Side-chain swaps in a minibinder against RayT

The binder covers a surface of helices and loops, with both acidic and hydrophobic side chains, on RayT, a REP element-mobilizing transposase from Bacillaceae. All structures and binding outcomes here are computed, not measured.

Target sequence: MPRQERIWFPGLTYRIEAKGIRNSQLFYDEKDYSHYIYLLTKIKADCGFDLHAYCLLPNKIDLLIETFKTDLSTLMHRLQTNYAMYFNRRHQLHGHVFQGRYLSEPIKDETHFFESSQYIHLTPLREKNVNRLLHYRWSSARDYLSPQPEEEPLHPLLTLDRTLQLFPSPKHQHFEEFLFNFMREEIL

Starting 64-residue minibinder: MSEEEIKSFIRIYRILAKLLKRRVKRARERGNEELAESYLEQYKYTRRFLRELEREYREIKASQ

Predicted complex (target, then binder):
Amino acid sequence: MPRQERIWFPGLTYRIEAKGIRNSQLFYDEKDYSHYIYLLTKIKADCGFDLHAYCLLPNKIDLLIETFKTDLSTLMHRLQTNYAMYFNRRHQLHGHVFQGRYLSEPIKDETHFFESSQYIHLTPLREKNVNRLLHYRWSSARDYLSPQPEEEPLHPLLTLDRTLQLFPSPKHQHFEEFLFNFMREEIL
Amino acid sequence: MSEEEIKSFIRIYRILAKLLKRRVKRARERGNEELAESYLEQYKYTRRFLRELEREYREIKASQ
């Protein structure tokens, strides 16, 4: 049977995981986290990707990225190269910062998208970085779970609408219910 | 509950049911029957609630 060709065009969405070399830390302090977020924001302005979720942990990075005019490999190369140069210079280190290439998983359908969002946002609880998601500064969970004022400025990095359009008002409360519905591991 | 709210919850609960079903399968593949049973109970509840939402939606449409 002939191989079925999908029409490939801008708009594919990916789950991305990047890790520090030999499981080393990618972020030592707030400046390191902030610089990575700055690079993401700057590259978004240049390349036009949408970021639907992120989580930055001491030794790994999870992203849910939708690409448009610039392919994933190009934007990720810029991101990792610039972050590695910053990190090595700041910490007086040499060599590779990241463990090989990032892992990428194309998002297949709506269920896969929401599963990926849930997984990324729950990681700080799962790995015990915090006891409450609102306490973890380096993920998009805070932006989804916080009530938004009526005079909402556009978020410079995050695109919340693709996720939140599924949920009835109040959207943040229903998103929270969705996130935690599956983490109930007690039968008692 | 408005028609639009019910439609949104139906979509949410369909997604949740699919995720729970995948978790049951994965837990069984790893030999963790206790976890699989927990997910299966959640799945059954989710499916029951989804059926109630779908019935309520049909009743609203029939009354319009």
């Amino acid at each position: 049977m002939p191989r079925q060709e999908r029409i490939w065009f801008p708009g594919l969405t990916y789950r991305i995981e990047a890790k520090g070399i030999r499981n080393s830390q990618l972020f030592y302090d707030e400046k390191d986290y902030s610089h990575y977020i700055y690079l993401l924001t700057k590259i978004k302005a240049d390349c036009g990707f949408d970021l639907h979720a992120y989580c930055l942990l001491p030794n790994k990075i999870d992203l849910l990225i939708e690409t448009f005019k610039t392919d994933l490999s190009t934007l990720m190369h810029r991101l990792q190269t610039n972050y590695a140069m910053y990190f090595n210079r700041r910490h007086q280190l040499h060599g590779h910062v990241f463990q090989g290439r990032y892992l990428s998983e194309p998002i297949k359908d709506e269920t896969h998208f929401f599963e990926s969002s849930q997984y990324i946002h729950l990681t700080p609880l799962r790995e015990k970085n915090v006891n409450r998601l609102l306490h973890y500064r380096w993920s998009s969970a805070r932006d989804y779970l916080s009530p938004q004022p009526e005079e909402e400025p556009l978020h410079p990095l995050l695109t919340l609408d693709r996720t939140l359009q599924l949920f009835p008002s109040p959207k943040h409360q229903h998103f929270e219910e969705f996130l935690f519905n599956f983490m109930r591991e007690e039968i008692l | 509950m408005s028609e639009e709210e019910i439609k949104s919850f139906i979509r949410i609960y369909r997604i949740l049911a699919k995720l729970l079903k995948r978790r049951v399968k994965r837990a069984r593949e790893r030999g963790n029957e206790e976890l699989a049973e927990s997910y299966l109970e959640q799945y059954k509840y989710t499916r029951r609630f989804l059926r109630e939402l779908e019935r309520e939606y049909r009743e609203i449409k029939a009354s319009q």

Each design applies swaps to the parent sequence, meaning the best binder so far, and is compared with it.

1. What does I15→M/R23→F do in binder helix 1, where the start has no reliable placement and so no assignable contacts? The design ranks worse. Its placement is also uncertain, so contacts cannot explain why.

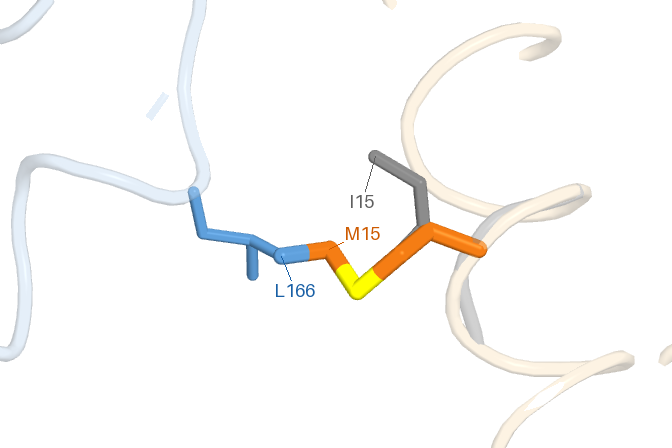
I15→M near target L166, with the old binder overlaid on the new pose, the old side chain gray, the new one orange and target residues blue. Throughout, dashed lines are the polar contacts of just the one model drawn; a bond that most other predictions lack is treated as absent in the text.

2. How does K18→E/L19→K fare, again at helix 1 positions with no established partners? The modelled interaction gets weaker. No dependable pose emerges to suggest a cause.

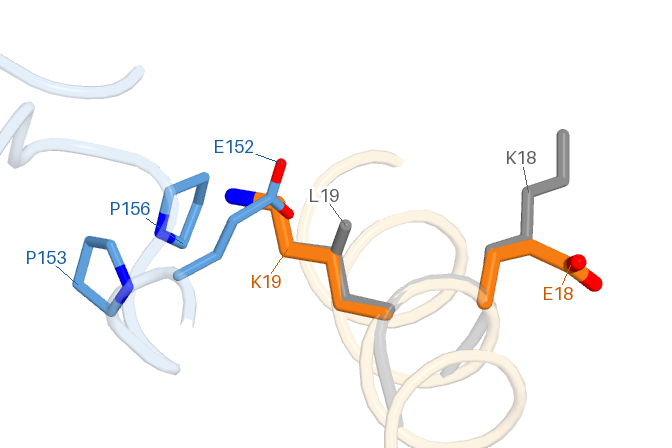
K18→E/L19→K near target E152, P153 and P156, with the old binder overlaid on the new pose.

3. What happens when L19→F/R26→Y puts aromatic rings on the same unplaced helix? The pair is predicted to impair binding. The binder still lacks a clear position, leaving the reason open.

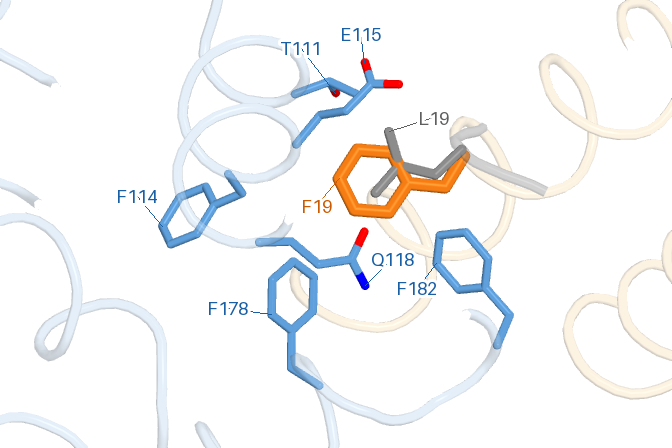
L19→F among target T111, F114, E115, Q118, F178 and F182.

4. What follows from F9→W, which enlarges a helix 1 ring whose contacts are undefined? This design ranks better and becomes the parent sequence. The binder now has a credible pose, with W9 against target P168 and H174. The broader indole ring probably offers them more packing surface.

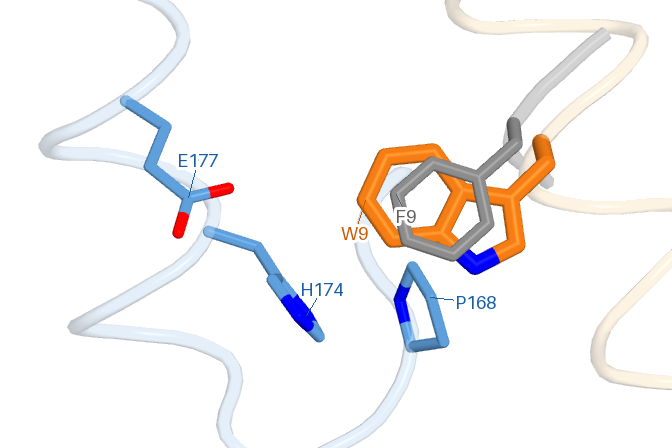
F9→W beside target P168, H174 and E177.

5. Binder R11 forms a salt bridge with target E110 and touches L166, while binder R26 pairs with target E115. What does R11→Q/R26→Y do? The modelled interaction gets much weaker. The pose becomes unreliable, plausibly because two positive charges facing acidic residues disappear, though neither swap is tested alone.

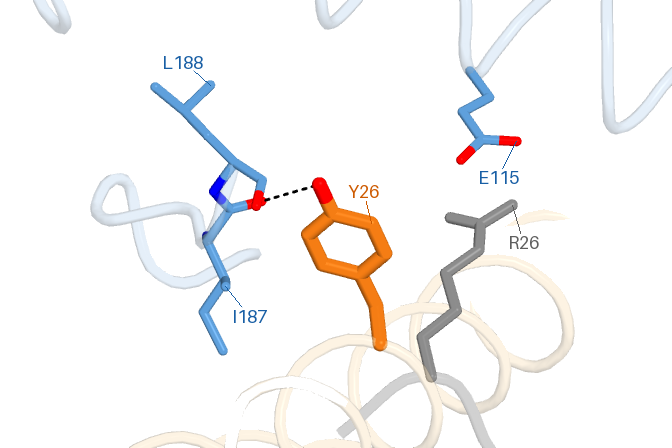
R26→Y near target E115, I187 and L188.

6. Binder K18 rests on target T111, and binder L19 lies against target T111, E115, F178 and F182. How does K18→Y/L19→N compare? It ranks far worse. No clear placement survives. Polar asparagine likely suits the aromatic surface poorly, although the tyrosine may contribute.

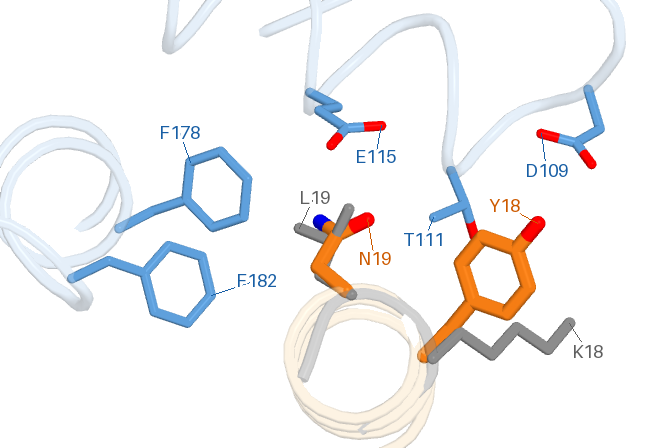
K18→Y/L19→N overlaid on the earlier pose, with target D109, T111, E115, F178 and F182.

7. In binder helix 2, Y39 touches target E185 and hydrogen-bonds to E186, while Q42 only grazes target N181, F182 and E185. What comes of Y39→F/Q42→K? The pair is predicted to improve binding greatly and is carried forward. F39 has no lasting target contact, K42 meets target M183, and the binder shifts. Binder E5 gains target P168, and binder W9 and I12 reach target F182. Binder L19 and L20 leave that ring, and L19 also leaves target T111. The new seating may explain the gain, but neither swap can be credited alone.

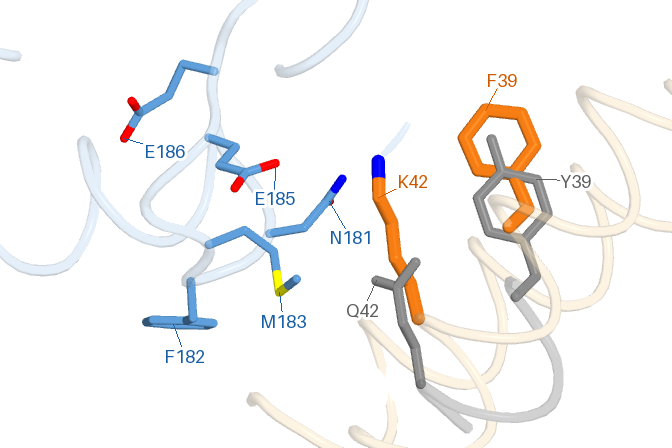
Y39→F/Q42→K with target N181, F182, M183, E185 and E186.

8. Binder W9 now sits against target P168, H174 and F182. What is the effect of W9→Q? The design ranks far worse. It loses its defined pose, suggesting that a flexible amide cannot replace the broad ring packed against these residues.

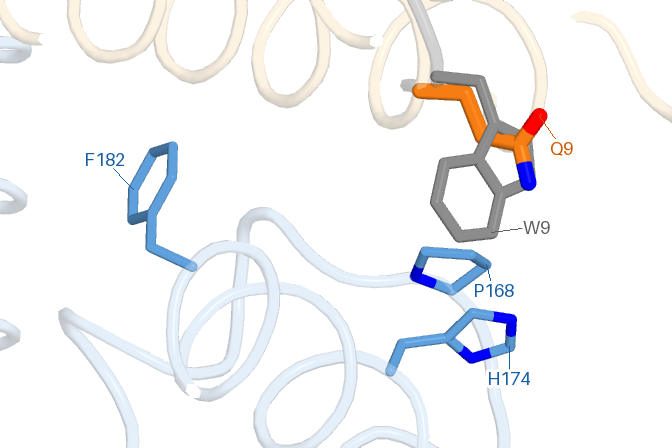
W9→Q beside target P168, H174 and F182.

9. Binder I12 nestles among target L166, F167 and F182. Does I12→T change anything? The modelled interaction becomes much weaker. Placement is uncertain again. Threonine keeps the branched shape but is smaller and carries a hydroxyl, probably a poor match for this hydrophobic patch.

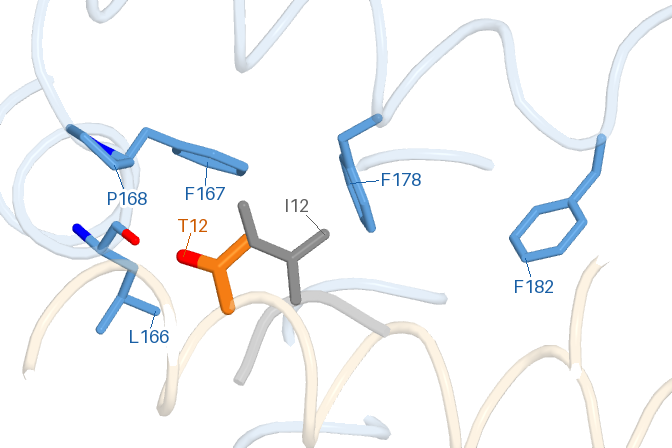
I12→T among target L166, F167, P168, F178 and F182.

10. R22, in binder helix 1, forms salt bridges with target D109 and E115 and touches T111. What does R22→E do? It is predicted to impair binding severely. E22 lies near the like charge of target E115, so repulsion and lost salt bridges are the likely causes. The pose also shifts: binder W9, I12 and Y13 lose target F182, binder L19 regains it, and binder I15 and L19 meet target T111.

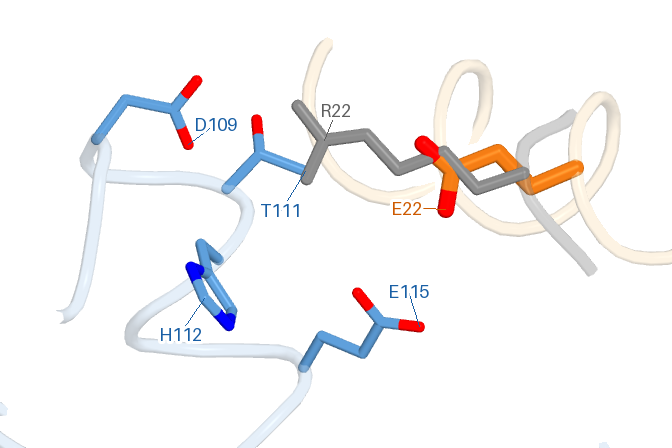
R22→E near target D109, T111, H112 and E115.

11. Binder R11 pairs with target E110 and touches L166, while binder L19 contacts target E115 and F178. How does R11→K/L19→I fare? The modelled interaction gets stronger, and both swaps enter the parent sequence. K11 keeps arginine's contacts, and I19 lies against target F114 and E115. Isoleucine's branching may fit better here, but the two contributions cannot be separated.

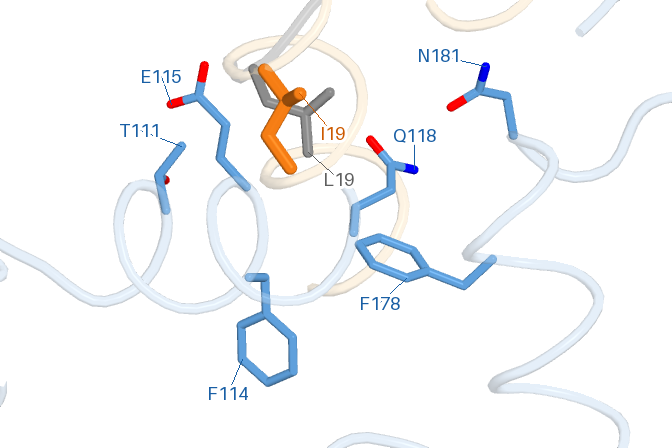
L19→I among target T111, F114, E115, Q118, F178 and N181.

12. With binder K11 on target E110 and L166, and binder I12 on target L166, F167 and F182, what results from K11→H/I12→Q? The design ranks far worse. No trustworthy pose remains. Mostly neutral histidine probably gives up the salt bridge, and glutamine, like threonine earlier, brings a polar group to the hydrophobic patch.

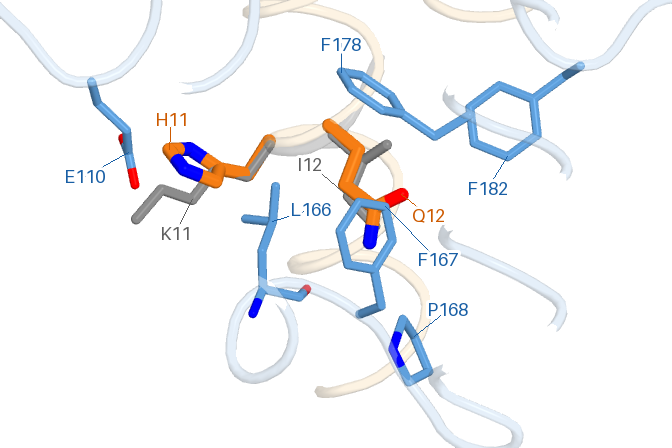
K11→H/I12→Q overlaid on the earlier pose, with target E110, L166, F167, P168, F178 and F182.

13. Binder K18 now just brushes target T111, and N32, in the binder's loop, has no consistent target partner. What does K18→Q/N32→D change? The ranking is about the same, so the parent sequence stays. Q18 rests on target T111 and hydrogen-bonds to it, while binder R22 loses its salt bridge to target E115. The gain and loss may cancel.

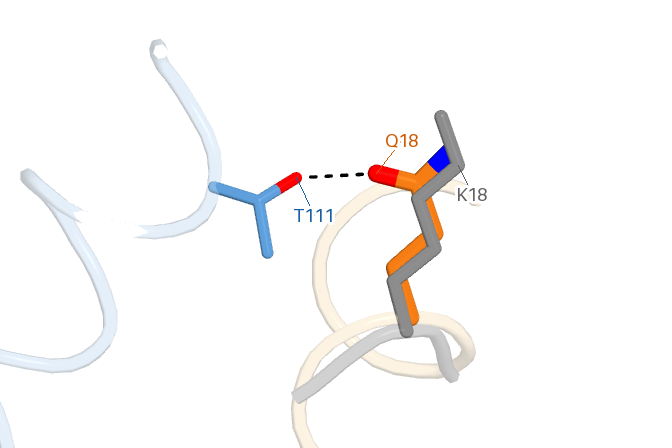
K18→Q beside target T111.

14. F49, in binder helix 2, makes no persistent contact with RayT. What happens with F49→E? Predicted binding is essentially unchanged, and the swap is not kept. E49 finds no stable partner either, which probably explains why such different chemistry matters so little.

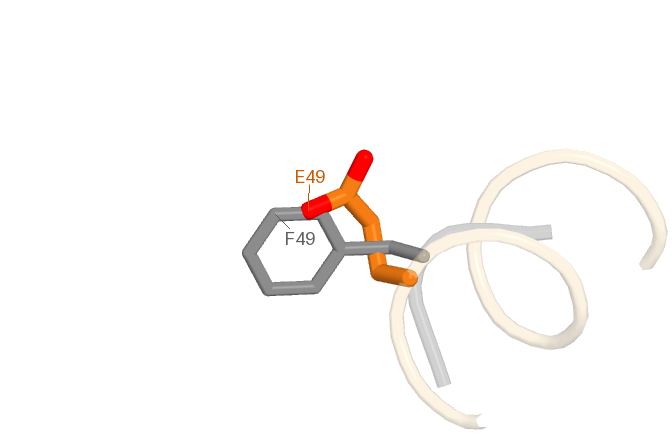
F49→E, with no target residue close enough to draw.

15. L16, in binder helix 1, contacts target F178, N181 and F182, whereas E41 in helix 2 has no regular target contact. How does L16→S/E41→R compare? It ranks worse. S16 only skims target F178 and F182, and R41 stays unengaged. Binder W9, I12 and Y13 lose target F182, although binder K11, K18 and I19 gain packing against target E110, T111 and F182, respectively. Lost hydrophobic bulk at position 16 seems the likelier cause.

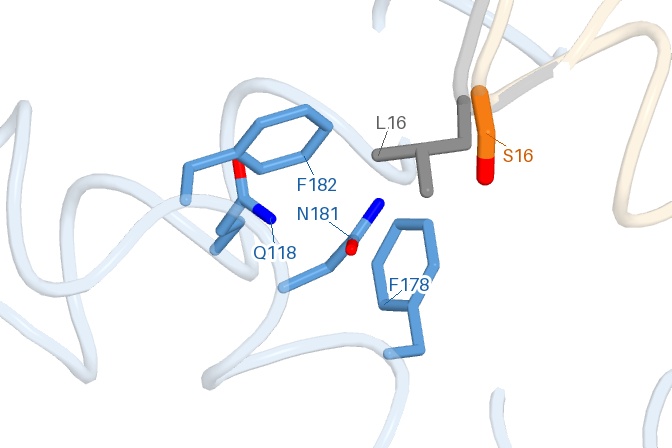
L16→S near target Q118, F178, N181 and F182.

16. Binder I19 lies against target F114 and E115, and binder R23 hydrogen-bonds to target Q118. What follows from I19→N/R23→N? The pair is predicted to impair binding greatly. The binder has no dependable placement, as with the earlier asparagine at 19. Lost hydrophobic packing is a plausible reason, and the shorter N23 may also fall short of target Q118.

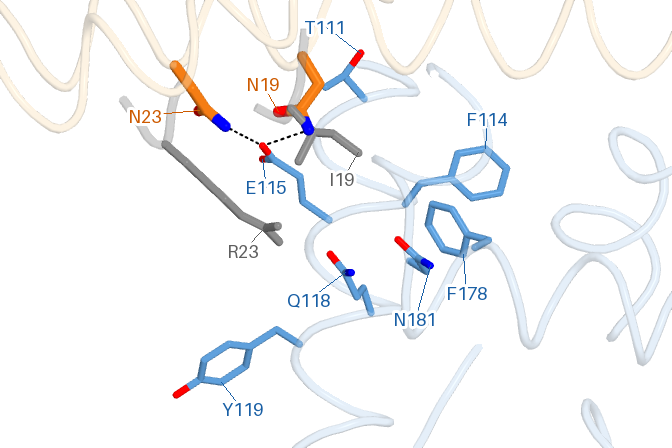
I19→N/R23→N with target T111, F114, E115, Q118, Y119, F178 and N181.

17. Binder L16 rests on target F178, N181 and F182, while binder K18 grazes target T111. What does L16→F/K18→D do? The modelled interaction gets much weaker. F16 keeps leucine's partners and D18 touches target T111. Binder L20 gains target F182 and binder R23 pairs with target E115 and E186, but binder W9, I12 and Y13 lose F182. The larger ring may disturb that packing, or aspartate may be unwelcome near the acidic surface.

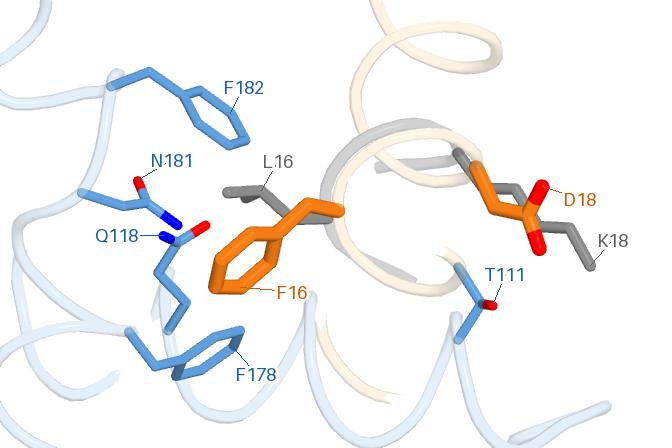
L16→F/K18→D with target T111, Q118, F178, N181 and F182.

The best binder overall is design 11, carrying F9→W/R11→K/L19→I/Y39→F/Q42→K. It ranks far better than the start and has a confidently predicted interface.

Its sequence: MSEEEIKSWIKIYRILAKILKRRVKRARERGNEELAESFLEKYKYTRRFLRELEREYREIKASQ

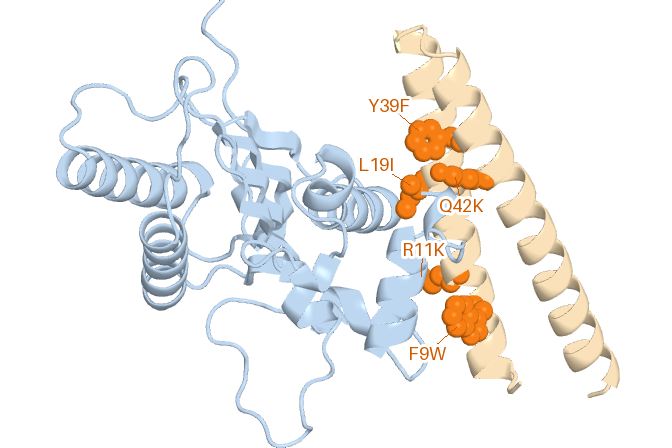
The whole final complex, with the target pale blue, the binder pale orange and side chains that differ from the start as orange spheres.

The predictions favor a binder whose first helix carries most of the interface. On its hydrophobic face, they favor tryptophan at 9 against target P168, H174 and F182, and isoleucine at 12 against target L166, F167 and F182. Medium-sized aliphatic residues at 15, 16 and 19 extend this face over target F114 and F178, though the evidence there comes from paired swaps.

Alongside, they favor positive side chains: binder 11 facing target E110, 22 facing D109 and E115, and 26 facing E115, with only 22 tested alone. Binder R23 adds a hydrogen bond to target Q118. In helix 2, the favored F39/K42 pair goes with a pose that puts binder K42 and Y45 on target M183.

The predictions argue against polar replacements at 9 and 12, and probably at 16 and 19, against an acid at 22, and against changes that pull binder W9, I12 and Y13 away from target F182, even when new contacts appear elsewhere.